Nanobody mutations at the surface of the histidine kinase FilI

Target, from the methanogenesis regulatory histidine kinase FilI of Methanothrix harundinacea: RDRLLSASAAASYSLLVNYDIDQIIIDVLQLLGEAVEADRAYIFENQTVDGEVLMSQRYEWTKGEVEPQINNPVLQSLPYHPDSSTFYEIISRGRPYVGLVKDLPESERAYLAPQGIVSILIVPIFVEDRLWGFIGFDDCHRERFWSNGEISVLQVAAGSIGGAFIR

Starting nanobody (VHH): DVQLVESGGGLVQPGGSLRLSCAASGFTFSRYAVGWFRQAPGKEREFIGAISTSGGRTYYAVSEKGRFTISRDNSKNTLYLQMNSLRPEDTAVYYCAASYYWTDYYDYDYWGQGTLVTVSS

The two are predicted to dock like this:
């Protein structure tokens, strides 16, 4: 997709010339979210507490009418629950997590359906071969197909984001 | 053990029709999106189309729209490909594959062995 490739290039450039990393990341989320026509774009960061990996939402962009989740306390220090969910297994191996929320296991739907999410795409972010976190995109209106081309370009963008956090 | 077994391949004349089946075992078929791929001799494997876990959504490669129909029967753990108006260019080994998520992303979790379709007079 020509539009998504252009957005990914602009995002990578903005991350290279950064002065305010927090504002740059929000601008990148808007650029990518608009390019894929998502309703939300967001970044979660992992932290390890007593040997357990927890995820916390750090950044969010929303399209107009869509309810933001950035202040939702349920999305802070949230366990991955690897015994009852395949999410961690998928993204920790570097694979995107993608699907229709109605088709996902109950353990995953329980988080996603109350947020109004219909279709979801998650791309992992690695820093120095560790799963640092992930970037996500929600469609709250459509049961959409996420193409290999879209996923591949967003995987490159996730790498650029990971590179920025090294600094 | 996980198995995907294609069947229904064979020799067919141009303009003919053929229905391929893919029988699944060893995993919860209804939890996976499933798709069809093909590989002609000397060419890279090509995505044909995919169907969501419930069967409610299908996606076809643009060049295949209108001639091929993908369906699934979760009660029989079976995926189908109906191919109509076959051409010599459709000659290939046809593979079914299963993925946790619904996409044309080629890193599918499970793959069948393939069934040969030959379109020739």

The site on the target comprised helical residues I90, K102, D103, N148, I151, S152 and Q155, strand residues V98 and L100, and loop residues R95, P96 and E143 through S147. It thus mixed hydrophobic, polar and charged groups. All structures and outcomes were computational predictions, with nothing measured in a laboratory.

Each trial mutated the parent, meaning the best design so far. Residues are numbered sequentially along each chain, without an antibody scheme, and every mutation belongs to the binder.

1. R31->N in CDR1 was combined with Y100->V and T103->L in CDR3. The starting design had no reliable placement on the target, so the old residues had no assignable partners. The variant scored as poorly as the parent, which was kept. It too lacked a dependable pose, leaving no contacts to interpret.

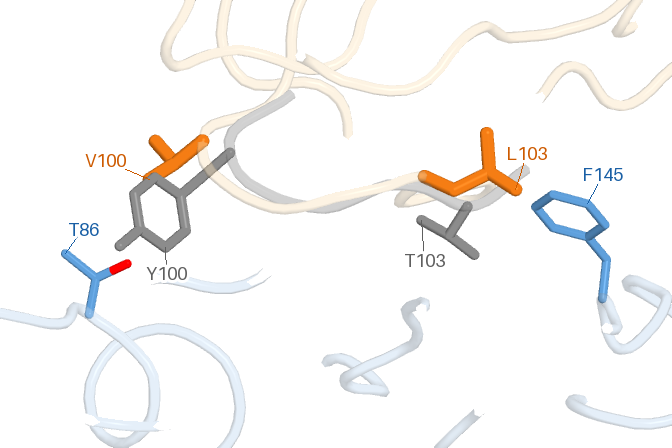
T103->L and Y100->V near target T86 and F145, with the old binder laid onto the new pose, old side chains in gray, new ones in orange and target residues in blue. In every panel, a dashed line is a polar contact in that particular model; the text counts only contacts that most of the models share.

2. A33->Y added a ring to CDR1, R57->S removed a positive charge from CDR2, and Y106->S removed a ring from CDR3. Again, the old residues had no known partners. The variant scored slightly above the parent and replaced it. Its placement remained uncertain, so the small gain could not be traced to a contact or to one mutation.

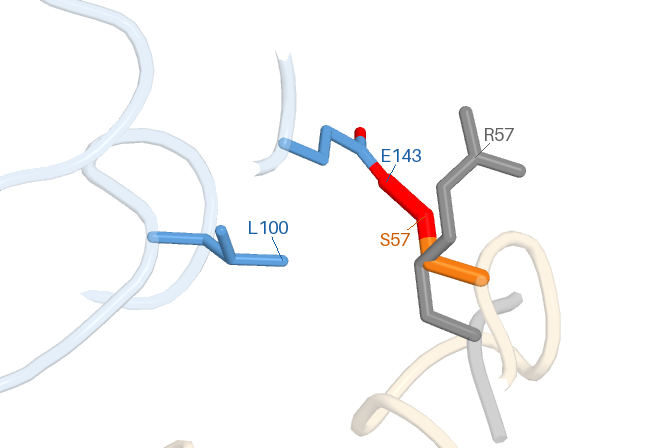
R57->S, shown with target L100 and E143.

3. Y59->M exchanged an aromatic CDR2 side chain, whose contacts were still undefined, for a flexible thioether. Predicted affinity decreased, and Y59 stayed. Neither pose was reliable enough to show why, but this single mutation suggested that the ring or its hydroxyl supplied something methionine could not.

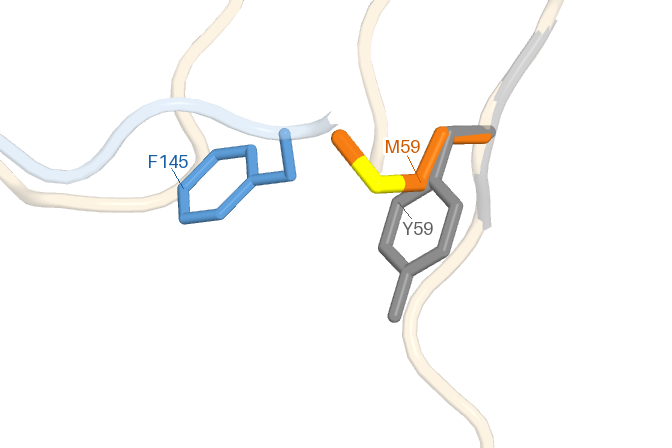
Y59->M near target F145, with the old binder laid onto the new pose.

4. In CDR3, Y100->R introduced a positive charge and S106->Y restored the original tyrosine. Neither old residue had an established partner. The modelled interface improved greatly, and the variant, which now had a defined pose, became the parent. Binder Y106 lay against target R95 and P96 and hydrogen-bonded to the P96 backbone, whereas binder R100 made no consistent contact. Tyrosine plausibly suited this patch because its ring could cover proline and the aliphatic part of arginine while leaving a hydroxyl free to bond. Yet Y106 had not sufficed in the starting design, so its benefit probably depended on the changes at binder positions 33, 57 or 100.

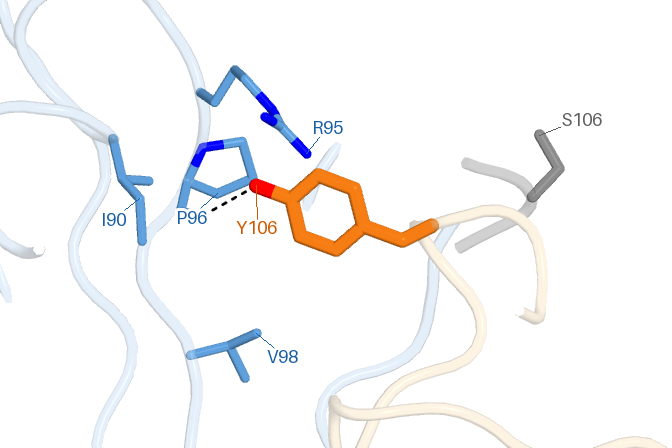
S106->Y, shown with target I90, R95, P96 and V98.

5. T53->D in CDR2 accompanied R100->K in CDR3. Binder T53 had hydrogen-bonded to target D103, while R100 had no regular partner. Predicted affinity was essentially unchanged, and the parent was retained. The new D53 formed a salt bridge with target K102 but also sat near the acidic target residues D103 and E143, so attraction and repulsion may have cancelled. Binder K100 only grazed target D103. Elsewhere, binder Y33, D104 and Y106 gained contacts, while S57 lost its hold on target E143 and Y105 its packing against target Q155.

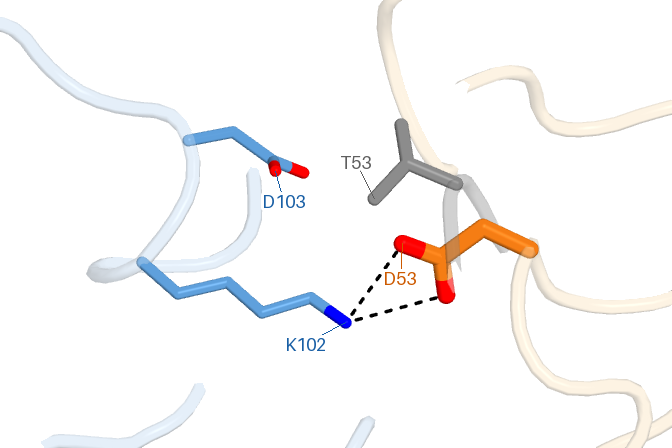
T53->D beside target K102 and D103.

6. Y33->A was paired with S57->T. Binder Y33 had rested on target L100 and hydrogen-bonded to target D103, and S57 had both touched and hydrogen-bonded to target E143. The variant scored below the parent and was dropped. T57 preserved the serine's interactions, but A33 reached neither of the tyrosine's partners. Binder S52 gained a hydrogen bond to target E143, and Y106 gained packing against target V98. Loss of the tyrosine was the likelier cause, although the two mutations were not separated.

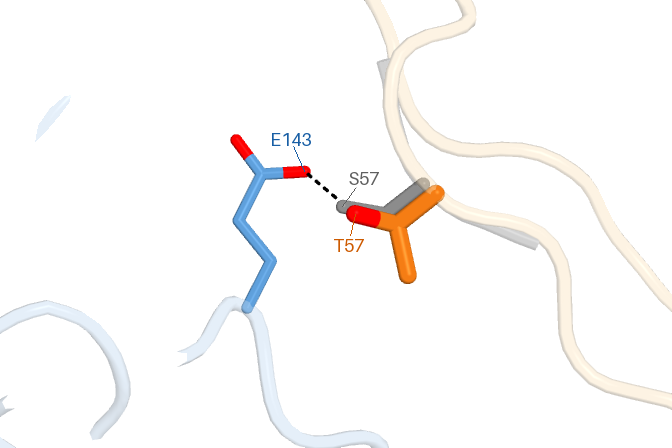
S57->T beside target E143.

7. Y33->A was combined with Y105->W and D107->E in CDR3. Binder Y33 had bridged target L100 and D103. Y105 had nestled against target P96, N148, I151 and Q155, hydrogen-bonding to the last, while D107 had no lasting contact. The modelled interface probably deteriorated, and the parent stood. W105 kept the other partners but lost target Q155, perhaps because the larger indole lacked tyrosine's hydroxyl. Neither A33 nor E107 engaged the target, so any penalty could have arisen at either aromatic position.

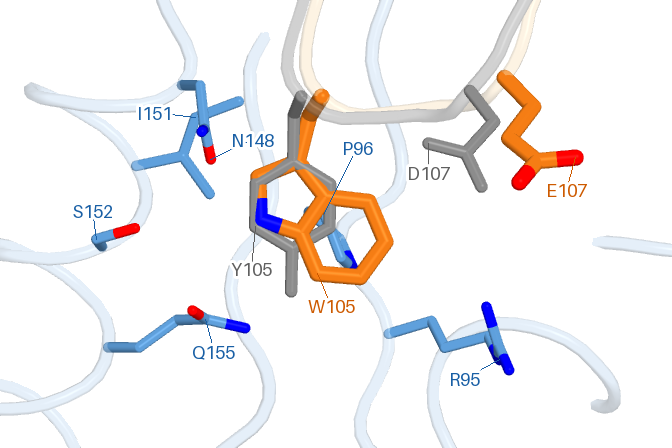
Y105->W and D107->E, shown with target R95, P96, N148, I151, S152 and Q155.

8. Y33->A, T53->Y and D107->E were made together. Binder Y33 and T53 had both hydrogen-bonded to target D103, with Y33 also covering target L100, and D107 had no steady partner. Predicted affinity decreased sharply, and the variant was discarded. Y53 leaned on target L100, but both hydrogen bonds to target D103 were gone, and A33 and E107 made no stable contact. Binder S57 also let go of target E143, which bonded to binder S52 instead. A ring at position 53 apparently could not stand in for one at 33, and its bulk may have disturbed CDR2.

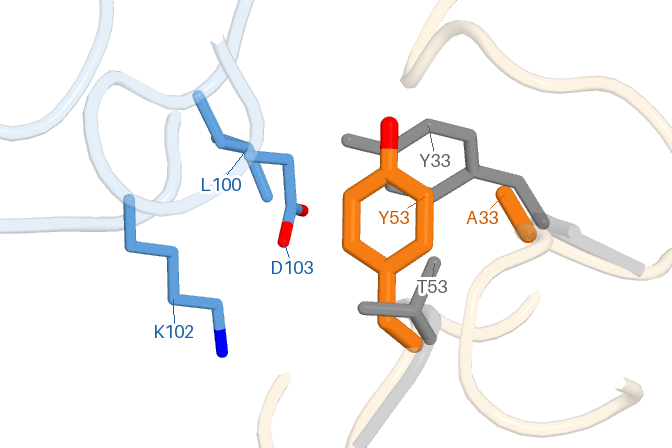
T53->Y and Y33->A near target L100, K102 and D103.

9. Y33->A was joined by R100->T and Y108->F in CDR3. Of the old residues, only Y33 had consistently met the target, at L100 and D103. This design scored slightly below the parent and was not kept. None of the new side chains held a contact, though binder S52 again bonded to target E143. The missing tyrosine could account for the decline, but the contacts did not explain why it was so mild.

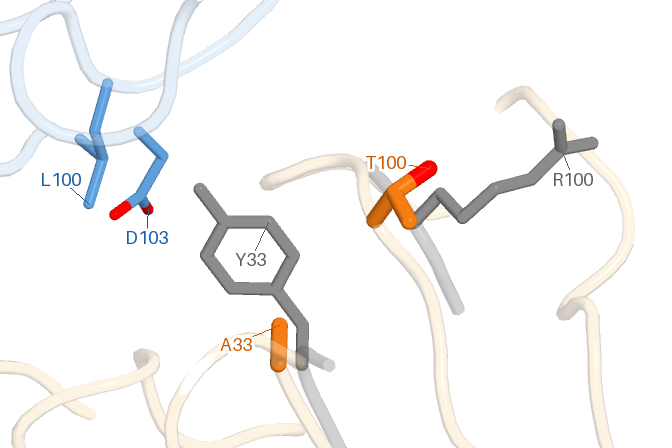
Y33->A and R100->T, shown with target L100 and D103.

10. V62->D placed an acid in the framework, and D107->E lengthened one in CDR3. Neither old residue had a persistent contact with the target. Predicted affinity increased slightly, and both mutations passed into the new parent. D62 and E107 likewise had no regular partners, so direct contacts offered no explanation. An indirect effect on charge or loop conformation was possible, but neither mutation could be credited alone.

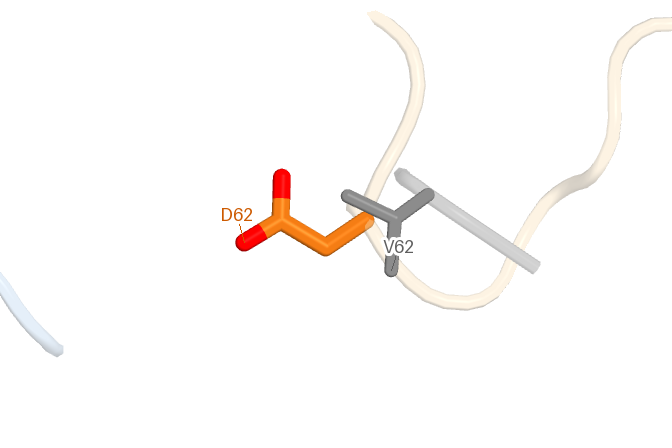
V62->D, with no target residue close enough to be drawn.

11. Y33->H and V34->M in CDR1 were tried with R100->K. Binder Y33 had contacted target L100 and D103, whereas V34 and R100 had no consistent partners. The variant scored about level with the parent, which remained in place. H33 kept the hydrogen bond to target D103 without the packing on L100, M34 had no partner, and K100 merely brushed target D103. In CDR2, T53 and S54 lost their hydrogen bonds to target D103 and K102, and S57 its packing on target E143. In CDR3, D104 gained contact with target S147 and Y106 with target V98. Histidine seemed to preserve enough of tyrosine's polar role, with the other shifts roughly balancing.

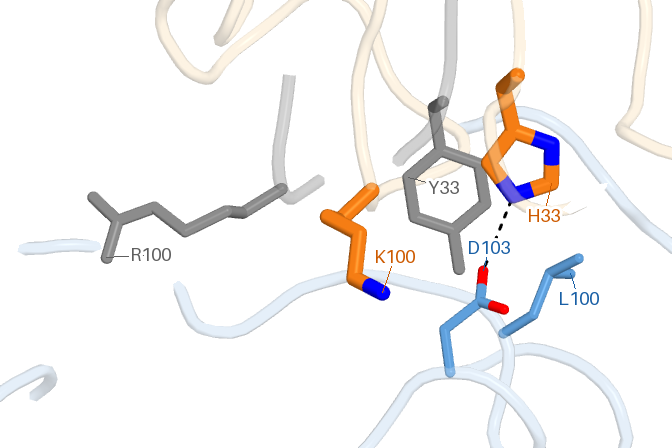
Y33->H and R100->K, shown with target L100 and D103.

12. Y33->A and V34->M were combined with the reversion E107->D. Binder Y33 had supplied packing on target L100 and a hydrogen bond to target D103, while the other two had no steady contacts. The modelled interface deteriorated, so the parent was kept. None of the replacements engaged the target. Since M34 had been tolerated alongside H33, the lost hydrogen bond was a plausible cause, though the reversion might have contributed.

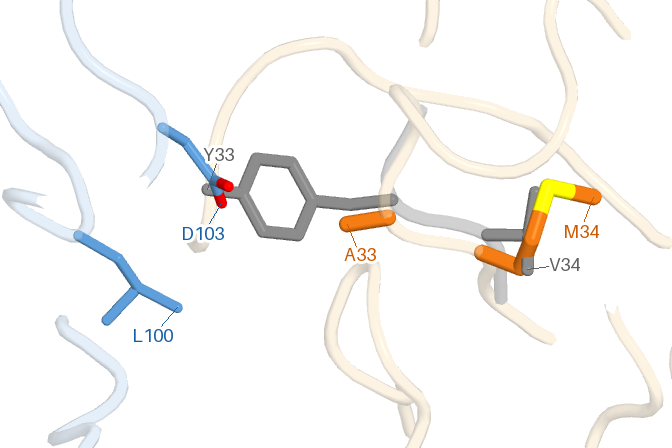
Y33->A and V34->M near target L100 and D103.

13. Y33->A and V34->M were made with E107 left in place. As before, Y33 had touched target L100 and D103, and V34 had no regular partner. The variant scored below the parent and was set aside. A33 and M34 made no lasting contacts, although binder Y106 added packing against target V98. The decline therefore did not require the reversion at 107, which strengthened the inference that alanine served poorly at position 33.

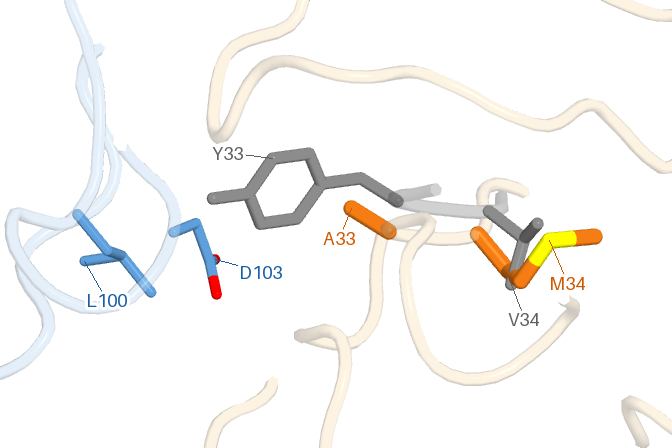
Y33->A and V34->M, shown with target L100 and D103.

14. W102->Y and Y105->K altered two CDR3 aromatics. Binder W102 had lain against target L100 and F145 and hydrogen-bonded to the backbone of target E143. Y105 had covered target P96, N148, I151 and Q155, with a hydrogen bond to Q155. Predicted affinity decreased, and neither mutation was adopted. Y102 packed against target L100, R144 and F145 and made a main-chain hydrogen bond with target W146, while binder S57 switched its bond to the backbone of target E143. K105 hydrogen-bonded to target N148, S152 and Q155 and still lay along N148 and I151, but both it and binder Y106 lost their packing on target P96. The new polar bonds probably did not repay the lost aromatic surface, though the two mutations could not be weighed separately.

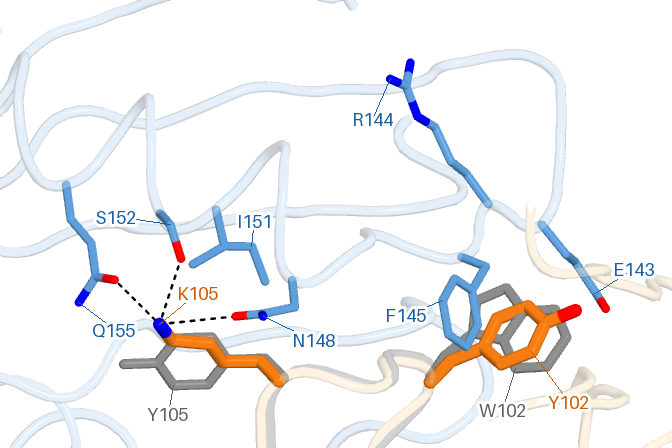
W102->Y and Y105->K, shown with target E143, R144, F145, N148, I151, S152 and Q155.

The best design was that of trial 10, which scored far above the start and had a confidently predicted interface. It carried A33->Y, R57->S, V62->D, Y100->R and D107->E.

Final sequence: DVQLVESGGGLVQPGGSLRLSCAASGFTFSRYYVGWFRQAPGKEREFIGAISTSGGSTYYADSEKGRFTISRDNSKNTLYLQMNSLRPEDTAVYYCAASRYWTDYYEYDYWGQGTLVTVSS

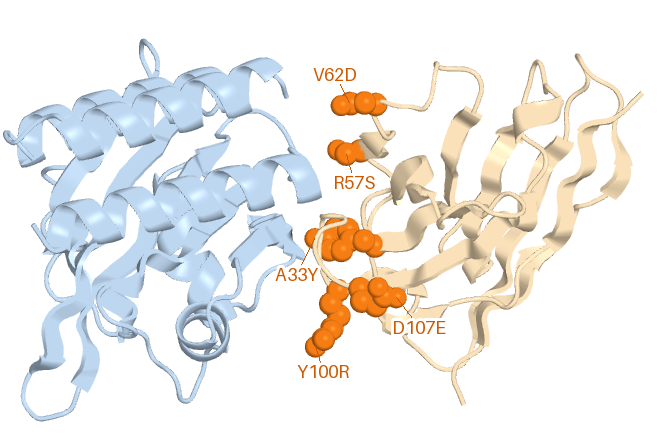
The whole final complex, with the target in pale blue, the binder in pale orange and side chains that differ from the start as orange spheres.

The predictions favored a binder that laid aromatic side chains over the target's hydrophobic residues and edged them with hydrogen bonds. CDR3 carried much of this interface: W102 on target L100 and F145, Y105 between target P96 and the helix bearing I151 and Q155, and Y106 on target R95 and P96. Between them, binder T103 and D104 bonded to the target backbone at W146 and N148. Binder F47 and Y59 also met target F145, which may explain the earlier preference for tyrosine over methionine at 59.

At binder position 33, the predictions favored a ring able to hydrogen-bond to target D103, either tyrosine or, in the one combination tried, histidine. Small polar residues at binder 53, 54 and 57 suited the charged rim of target D103, K102 and E143. Binder R100, D62 and E107 arrived with improvements but had no steady contacts to explain them. The clearest choice to avoid was alanine at 33, never tested alone but present only in variants that declined or probably declined. Methionine at 59 was also disfavored, as were the combinations that put a bulky ring at 53 or replaced W102 or Y105.